Side-chain edits in a minibinder against an OsmC family protein

An exposed β-strand offers a binder backbone hydrogen bonds, but the side chains around it must also be accommodated. At this site on an OsmC family protein from Proteinivoraceae, hydrophobic residues lay among glutamates and lysines, so a binder had to cover nonpolar surface without burying unpaired charges. All structures here were computed rather than measured, and every effect on binding is a prediction drawn from them.

Target sequence: MESKVETIVKWNGDTKFEGQNSQGNTIDMNPNQQDGLRPTQLVLMAIGGCTGIDVVQMLEKMKQPLKGLSIKVDGVRREEHPKTYEIITIKYSFEGELDEKKVHRAVELSQQKYCGVSNMFVPTAKIEYILEIIK

Starting binder, 79 residues: GEEEENRLVYVMVLDPKVDERTDMYISERVLAVFLELSRELERRGDEEGYRRALRRLAAMAAAGASNEEMERFLREQMQ

Modelled complex:
């Protein structure tokens, strides 16, 4: 059973931080975007990555010939502290000769049952999902 | 191009405060105006304005309203 997930975030001086998982994979964090990602950007990327993995796996099981996928994730934060996200917009651009109903079903399943990251925000943020299919 | 602007996209909005799901098909050009309105109404803290606009837009799309009609409605909500 692998219900426990561990990560470490190490301060490397100045405003530099490095996140690391138990396998040694890393990502750089820094409020100076020249030198790394802001944590608030990582949250949006986590949403995109989480649902992206879900929909790719589901479309594969549905035998859909996916040729490409990009996911744009935008967030609108509160003006007052804490500046949490109030609106999150997720735009999926699927490429391929895909069945629209199956694509919609994959996104719905991800949001309803499988994507733990985006579901952390459903109680507190409006989530706008936009789906397009490019053949 | 004009073909991209007229291509329909599926939009689904989950609003946790009223436990409501709204979905619609709208063109890319209507979507762009809606997203602009969404950000403006959030900046104003006008949650009820957002809900009214979303529900009305979905109803207009379901009734077959033109892109021009939907865009005009949305821009009126920004005023």
């Amino acid at each position: 059973m692998e219900s426990k997930v561990e990560t470490i975030v190490k301060w490397n001086g100045d405003t530099k931080f490095e996140g690391q998982n138990s396998q040694g994979n890393t990502i750089d964090m820094n409020p100076n975007q020249q030198d790394g990602l802001r944590p608030t950007q990582l949250v949006l990327m986590a949403i995109g990555g989480c649902t992206g993995i879900d929909v790719v796996q589901m479309l594969e099981k549905m035998k859909q010939p996916l040729k490409g996928l990009s996911i744009k994730v935008d967030g609108v934060r509160r003006e007052e502290h804490p500046k949490t996200y109030e609106i999150i917009t997720i735009k999926y651009s699927f490429e391929g000769e895909l069945d629209e109903k199956k694509v919609h079903r994959a996104v719905e399943l991800s949001q309803q049952k499988y994507c733990g990251v985006s579901n952390m925000f459903v109680p507190t943020a409006k989530i706008e999902y936009i789906l397009e299919i490019i053949k | 191009g004009e073909e991209e602007e007229n291509r329909l996209v599926y939009v689904m909005v989950l609003d946790p405060k009223v436990d409501e799901r709204t979905d619609m098909y709208i063109s890319e050009r209507v979507l762009a105006v809606f997203l602009e309105l969404s950000r403006e109404l959030e900046r104003r803290g006008d949650e009820e304005g957002y809900r009214r606009a979303l529900r009305r837009l979905a109803a207009m799309a379901a009734a077959g309203a033109s892109n021009e009609e939907m865009e005009r409605f949305l821009r009126e909500q920004m005023q």

Each trial was made on the running best, initially the starting binder, and edits were carried forward only where stated.

Trial 1. Y10->T + R21->H replaced a first-strand tyrosine lying against target H104 and L131, and an arginine salt-bridged to target E108. With these edits, binding was predicted to weaken. No reliable pose emerged; threonine may have been too small to cover the ring's footprint, though neither edit was isolated.

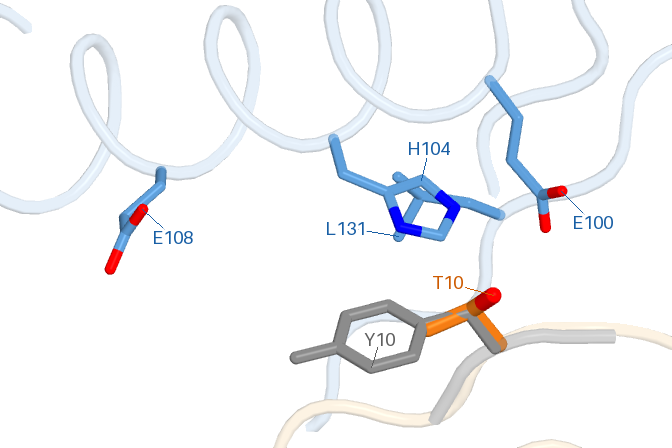
Y10->T near target H104 and L131, with the old side chain gray, the new one orange and target residues blue. Throughout, dashed lines are the polar contacts of just the one model drawn; the description keeps to bonds found in a majority of the models.

Trial 2. V13->Y + Y50->E changed a valine touching target E128, and a third-helix tyrosine that hydrogen-bonded to it and leaned on target K126. The computed result was poorer binding. The binder could not be placed with confidence, possibly because a carboxylate now faced that target glutamate.

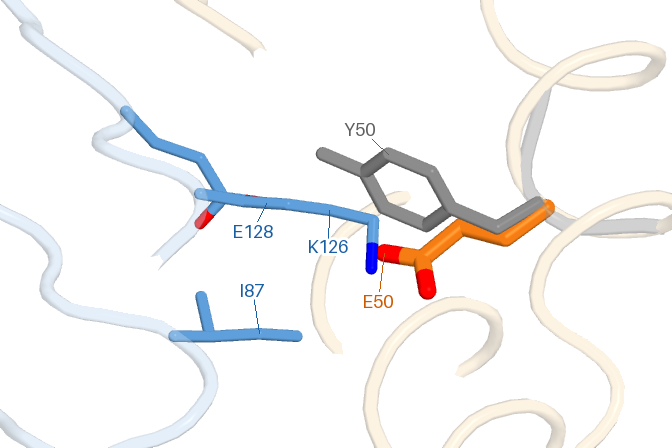
Y50->E overlaid on the earlier pose, near target K126 and E128.

Trial 3. I26->V shortened a second-strand residue with no persistent target contact. Checked in silico, it looked neutral. Valine also stayed clear of the target, and the loss of contacts elsewhere, including binder S38 with target E128, carried no evident cost.

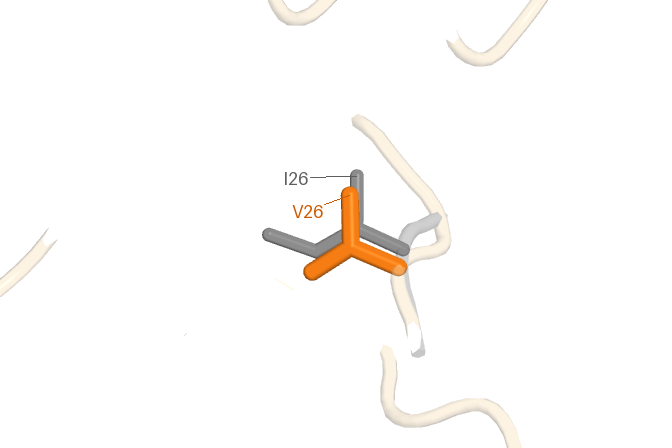
I26->V, with no target residue near enough to draw.

Trial 4. Y10->V + R39->F removed the ring on target H104 and L131, and a second-helix arginine resting on target V76. With both applied, binding was expected to weaken sharply. No dependable pose remained, which again suggested, without proving, a need for the ring.

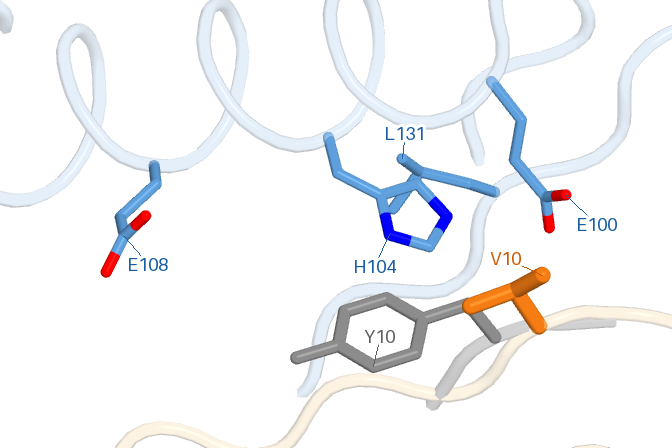
Y10->V beside target H104 and L131.

Trial 5. R21->K + L31->F altered the partner of target E108 and a second-helix leucine against target I130. On balance, predicted binding was unaffected. Lysine kept the salt bridge, and phenylalanine touched target T89 and I130, while first-strand contacts were both gained and lost. Conserving charge and hydrophobicity probably explained the tolerance.

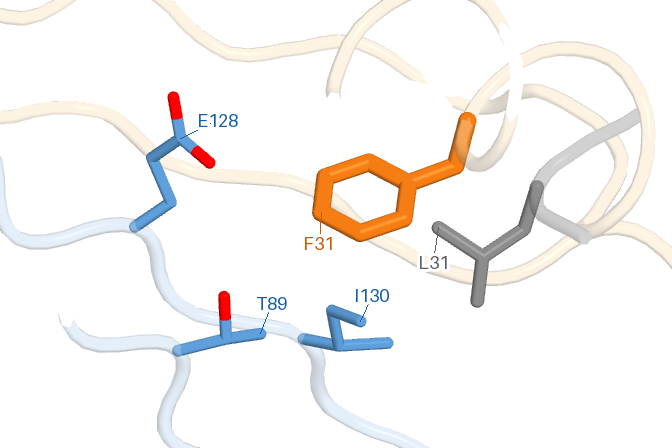
L31->F beside target T89 and I130.

Trial 6. L14->F + L31->G changed the leucines contacting target Y129 and I130, respectively. In silico, the pair looked like a large downgrade. The model gave no trustworthy pose; glycine would remove hydrophobic cover and could loosen the helix, although the phenylalanine might also have contributed.

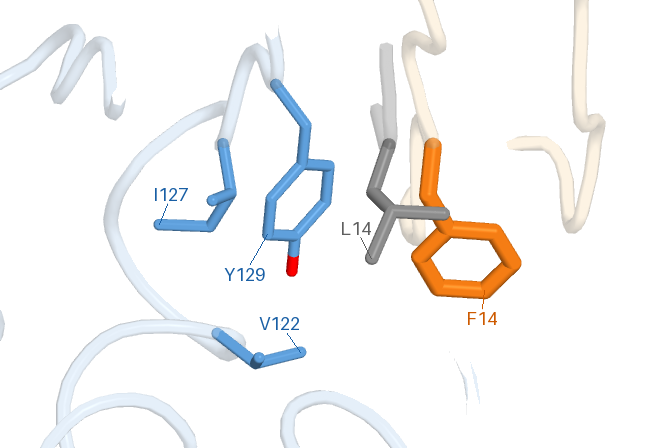
L14->F among target V122, I127 and Y129.

Trial 7. Y10->R + L31->Y replaced the ring over target H104 and L131, and the leucine on target I130. Once they were applied, predicted binding fell steeply. The binding mode was unresolved, perhaps because both edits brought more polar groups onto largely nonpolar contacts.

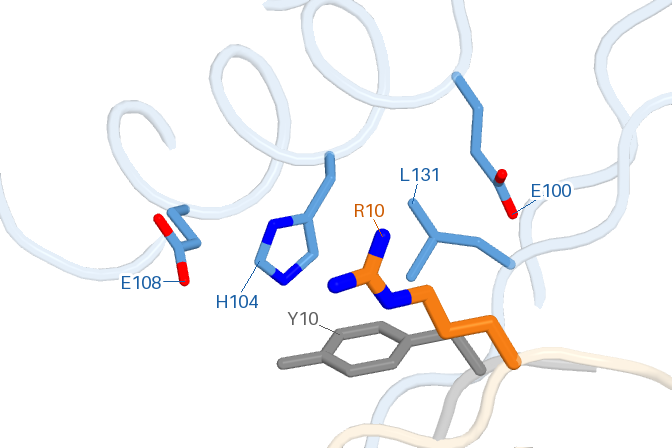
Y10->R near target E100, H104 and L131.

Trial 8. P16->F + L35->Y enlarged a loop proline nestled against target V122 through K126, and a helical leucine on target I130. The modelled outcome was poorer binding. No credible pose was found, and either aromatic ring may have been too bulky.

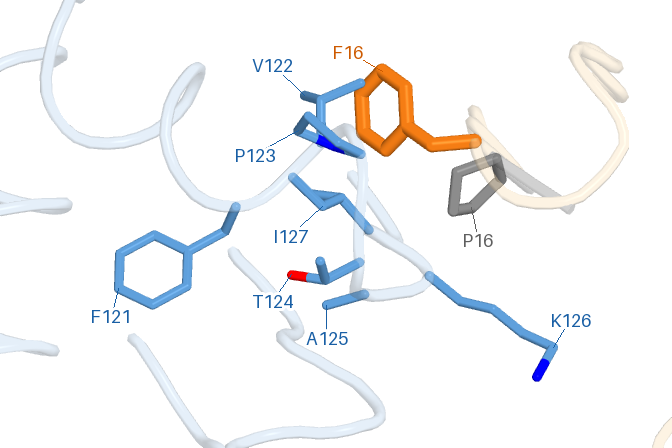
P16->F overlaid on the earlier pose, beside target F121 through I127.

Trial 9. E42->K reversed a second-helix charge that paired with target K126 while lying against target E86 and I87. Evaluated computationally, it was a downgrade. The pose became uncertain, but this lone edit suggested that pairing with the target lysine mattered more than relieving repulsion from the neighbouring glutamate.

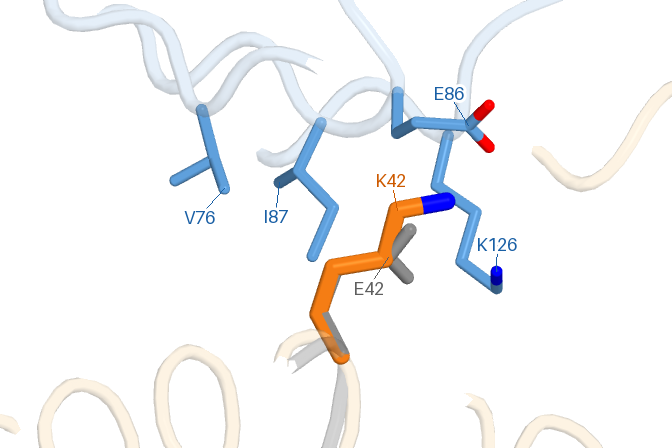
E42->K overlaid on the earlier pose, near target E86 and K126.

Trial 10. V11->L + E47->D changed a strand valine grazing target Y129 and I130, and a third-helix glutamate near the like charge of target E86. With these edits, binding was predicted to strengthen, and both entered the running best. Leucine remained a marginal contact, whereas aspartate formed a salt bridge with target K126. The shorter acid plausibly placed its charge better, although the credit could not be divided.

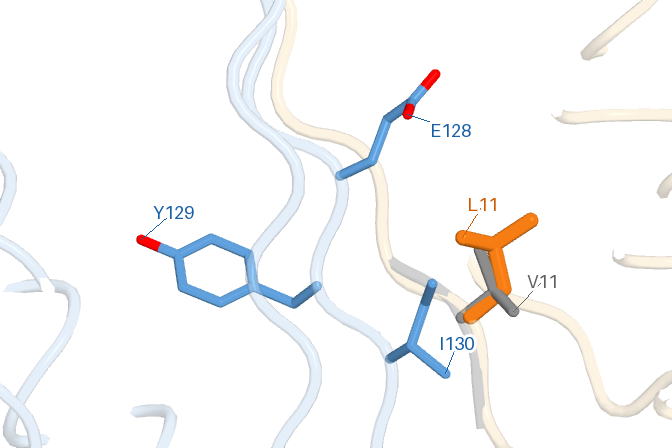
V11->L beside target E128, Y129 and I130.

Trial 11. F34->K replaced a second-helix ring that only brushed target E128. The net prediction was poorer binding. Lysine gained a salt bridge to that glutamate, but binder D15 and P16 lost contact with target K126 and A125, respectively. The ring may have supplied packing that an ion pair could not replace.

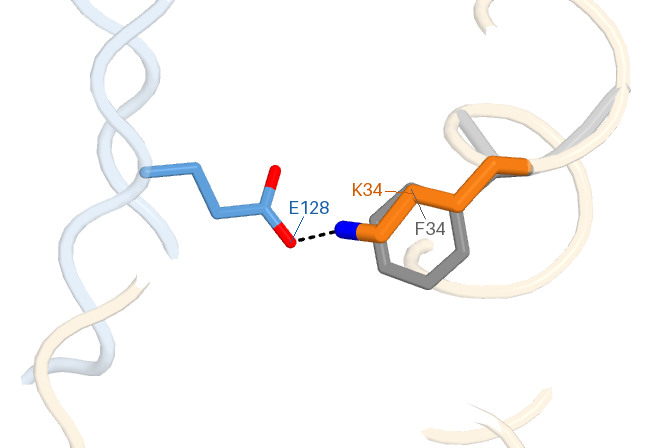
F34->K beside target E128.

Trial 12. L14->Y changed a strand residue that touched target Q111 and Y129 and was backbone-bonded to target I127. In silico, it made little difference. Tyrosine kept the backbone bond and shifted its packing to target V122, while binder R21 lost its bridge to target E108. The exchanges apparently balanced.

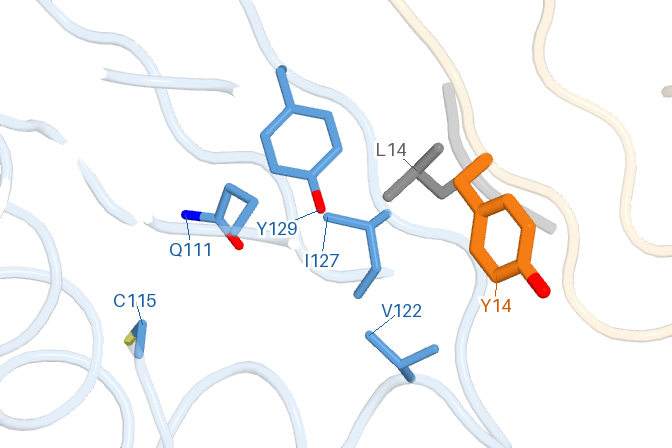
L14->Y among target Q111, V122, I127 and Y129.

Trial 13. V9->L + Y25->A altered a valine on target I130 and a second-strand tyrosine engaging target E100 and H104. With the pair in place, binding was expected to weaken greatly. No pose was dependable; alanine's inability to hydrogen-bond with the target glutamate was one possible cause.

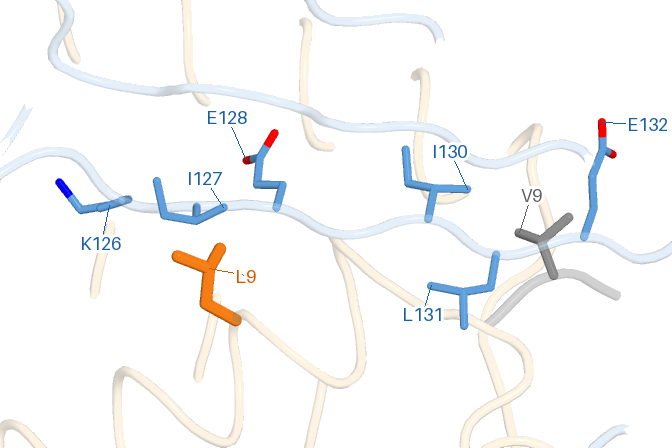
V9->L overlaid on the earlier pose, near target I130 and L131.

Trial 14. R7->L + S38->N changed a loop arginine then lacking stable target contact, and a helical serine hydrogen-bonded to target E128. The computed verdict was much poorer binding. The complex was poorly defined; asparagine may have fitted badly in the serine's place, or the lost positive charge may have mattered near this acidic surface.

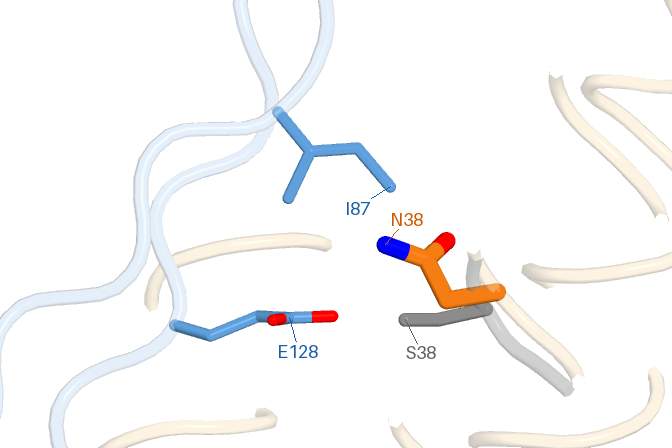
S38->N overlaid on the earlier pose, near target I87 and E128.

Trial 15. E28->K + L54->V replaced a second-helix glutamate, bridged to target K91 but close to target E132, and a leucine without lasting target contact. Checked in silico, the pair looked like an upgrade and joined the running best. Lysine bridged to target E132, valine stayed off the interface, and binder K17 and Y50 gained contacts with target T124 and I87, respectively. Turning repulsion into attraction was a likely benefit, though not separately tested.

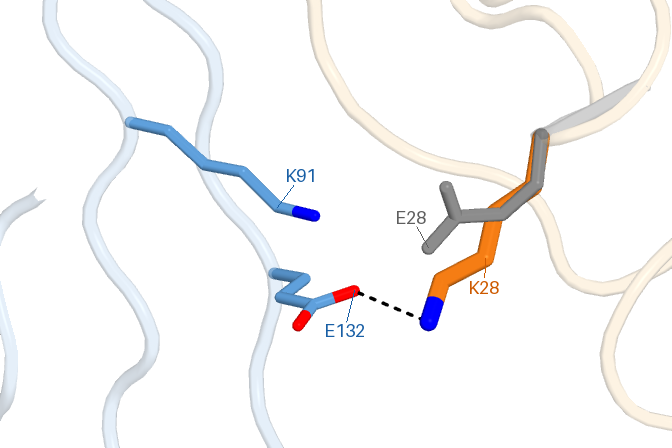
E28->K with target K91 and E132.

Trial 16. Y25->K replaced the tyrosine that hydrogen-bonded to and lay against target E100 and H104. With this edit, binding was predicted to strengthen, and it was carried forward. Lysine formed a salt bridge with target E100, and binder M12 gained packing against target H104 and E108, although some contacts elsewhere lapsed. A charged partner appeared to suit target E100 better than a hydroxyl.

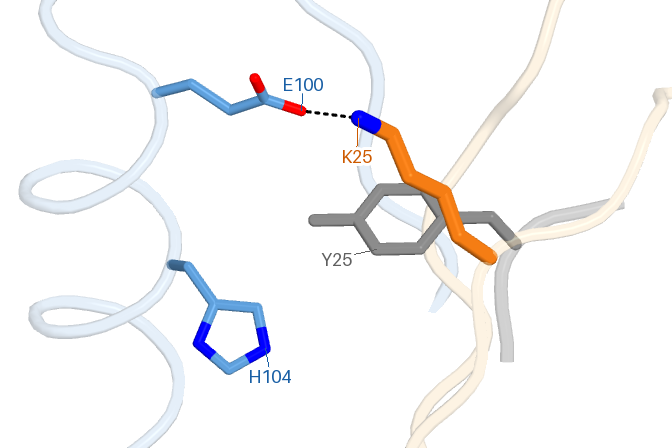
Y25->K beside target E100 and H104.

Trial 17. L11->M + E42->P changed a leucine skimming target E128 through I130, and the glutamate paired with target K126. Overall, modelled binding was far poorer. No reliable pose was obtained; proline would forfeit the salt bridge and probably distort the helix, while methionine's share was unknown.

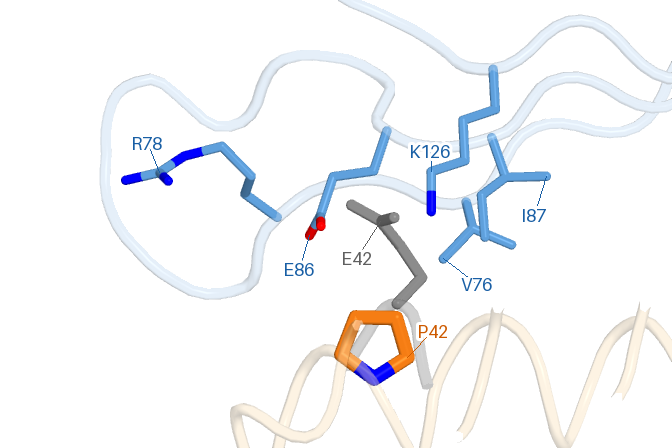
E42->P near target E86, I87 and K126.

Trial 18. Y10->F + E42->K removed a hydroxyl now bonded to target E100 and reversed the charge facing target K126. Computationally, this was a severe downgrade. Phenylalanine retained contact with target H104 and L131 but lost target E100, and the new lysine sat near target K126. Repulsion probably contributed, consistent with trial 9, and the missing hydroxyl may have added to the cost.

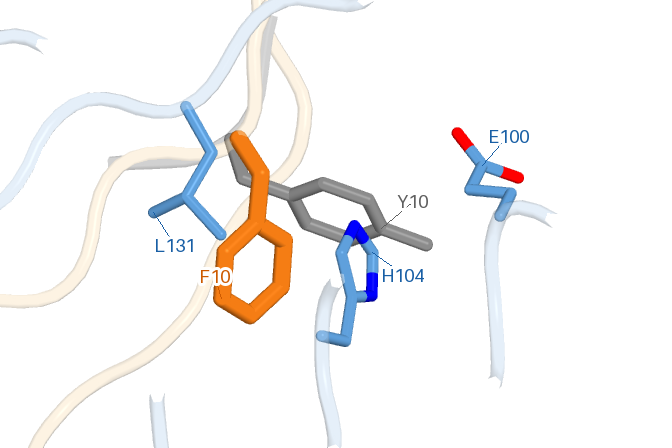
Y10->F beside target E100, H104 and L131.

Trial 19. K17->S + R21->L replaced basic residues touching target T124 and Q112, respectively. With both applied, binding was expected to weaken markedly. No pose could be trusted, and those modest contacts did not explain so large an effect.

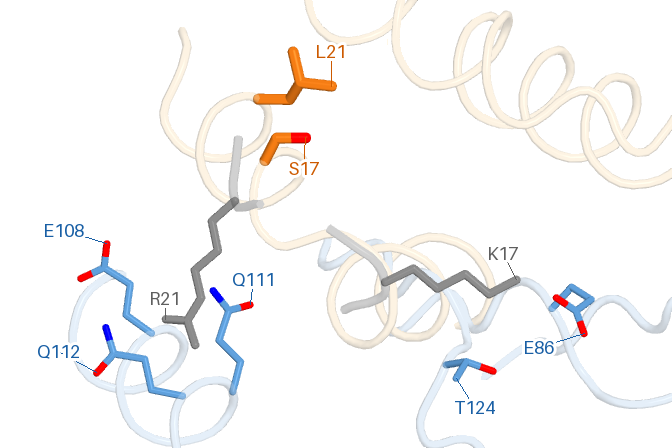
K17->S + R21->L overlaid on the earlier pose, near target E108, Q112 and T124.

The best design overall came from trial 16. It carried V11->L + Y25->K + E28->K + E47->D + L54->V, had a confidently modelled interface, and was predicted to bind far better than the start.

Final binder: GEEEENRLVYLMVLDPKVDERTDMKISKRVLAVFLELSRELERRGDDEGYRRAVRRLAAMAAAGASNEEMERFLREQMQ

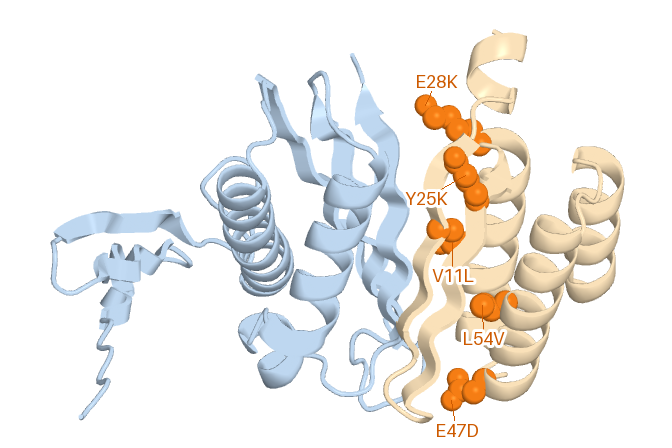
The final complex, with the target pale blue, the binder pale orange and side chains differing from the start as orange spheres.

The predictions favored a binder strand whose backbone at positions 10, 12 and 14 paired with target L131, Y129 and I127. Tyrosine appeared to suit binder position 10, although every replacement came with a second edit. Binder M12 supplied broad hydrophobic packing, and position 14 accepted leucine or tyrosine. Nonpolar side chains at binder positions 31 and 35 covered target I130, and compact P16 fitted against the target loop.

Around this core, the predictions favored matched charges: lysines at binder positions 25 and 28 for target E100 and E132, and acids at 42 and 47 for target K126. Target E128 was served by the hydroxyls of binder S38 and Y50 and the charge of R39. Single edits argued against lysine at binder positions 34 and 42, even where it added a salt bridge. Paired edits argued, less directly, against glycine or proline in the second helix and against removing the basic side chains at 17 and 21 together.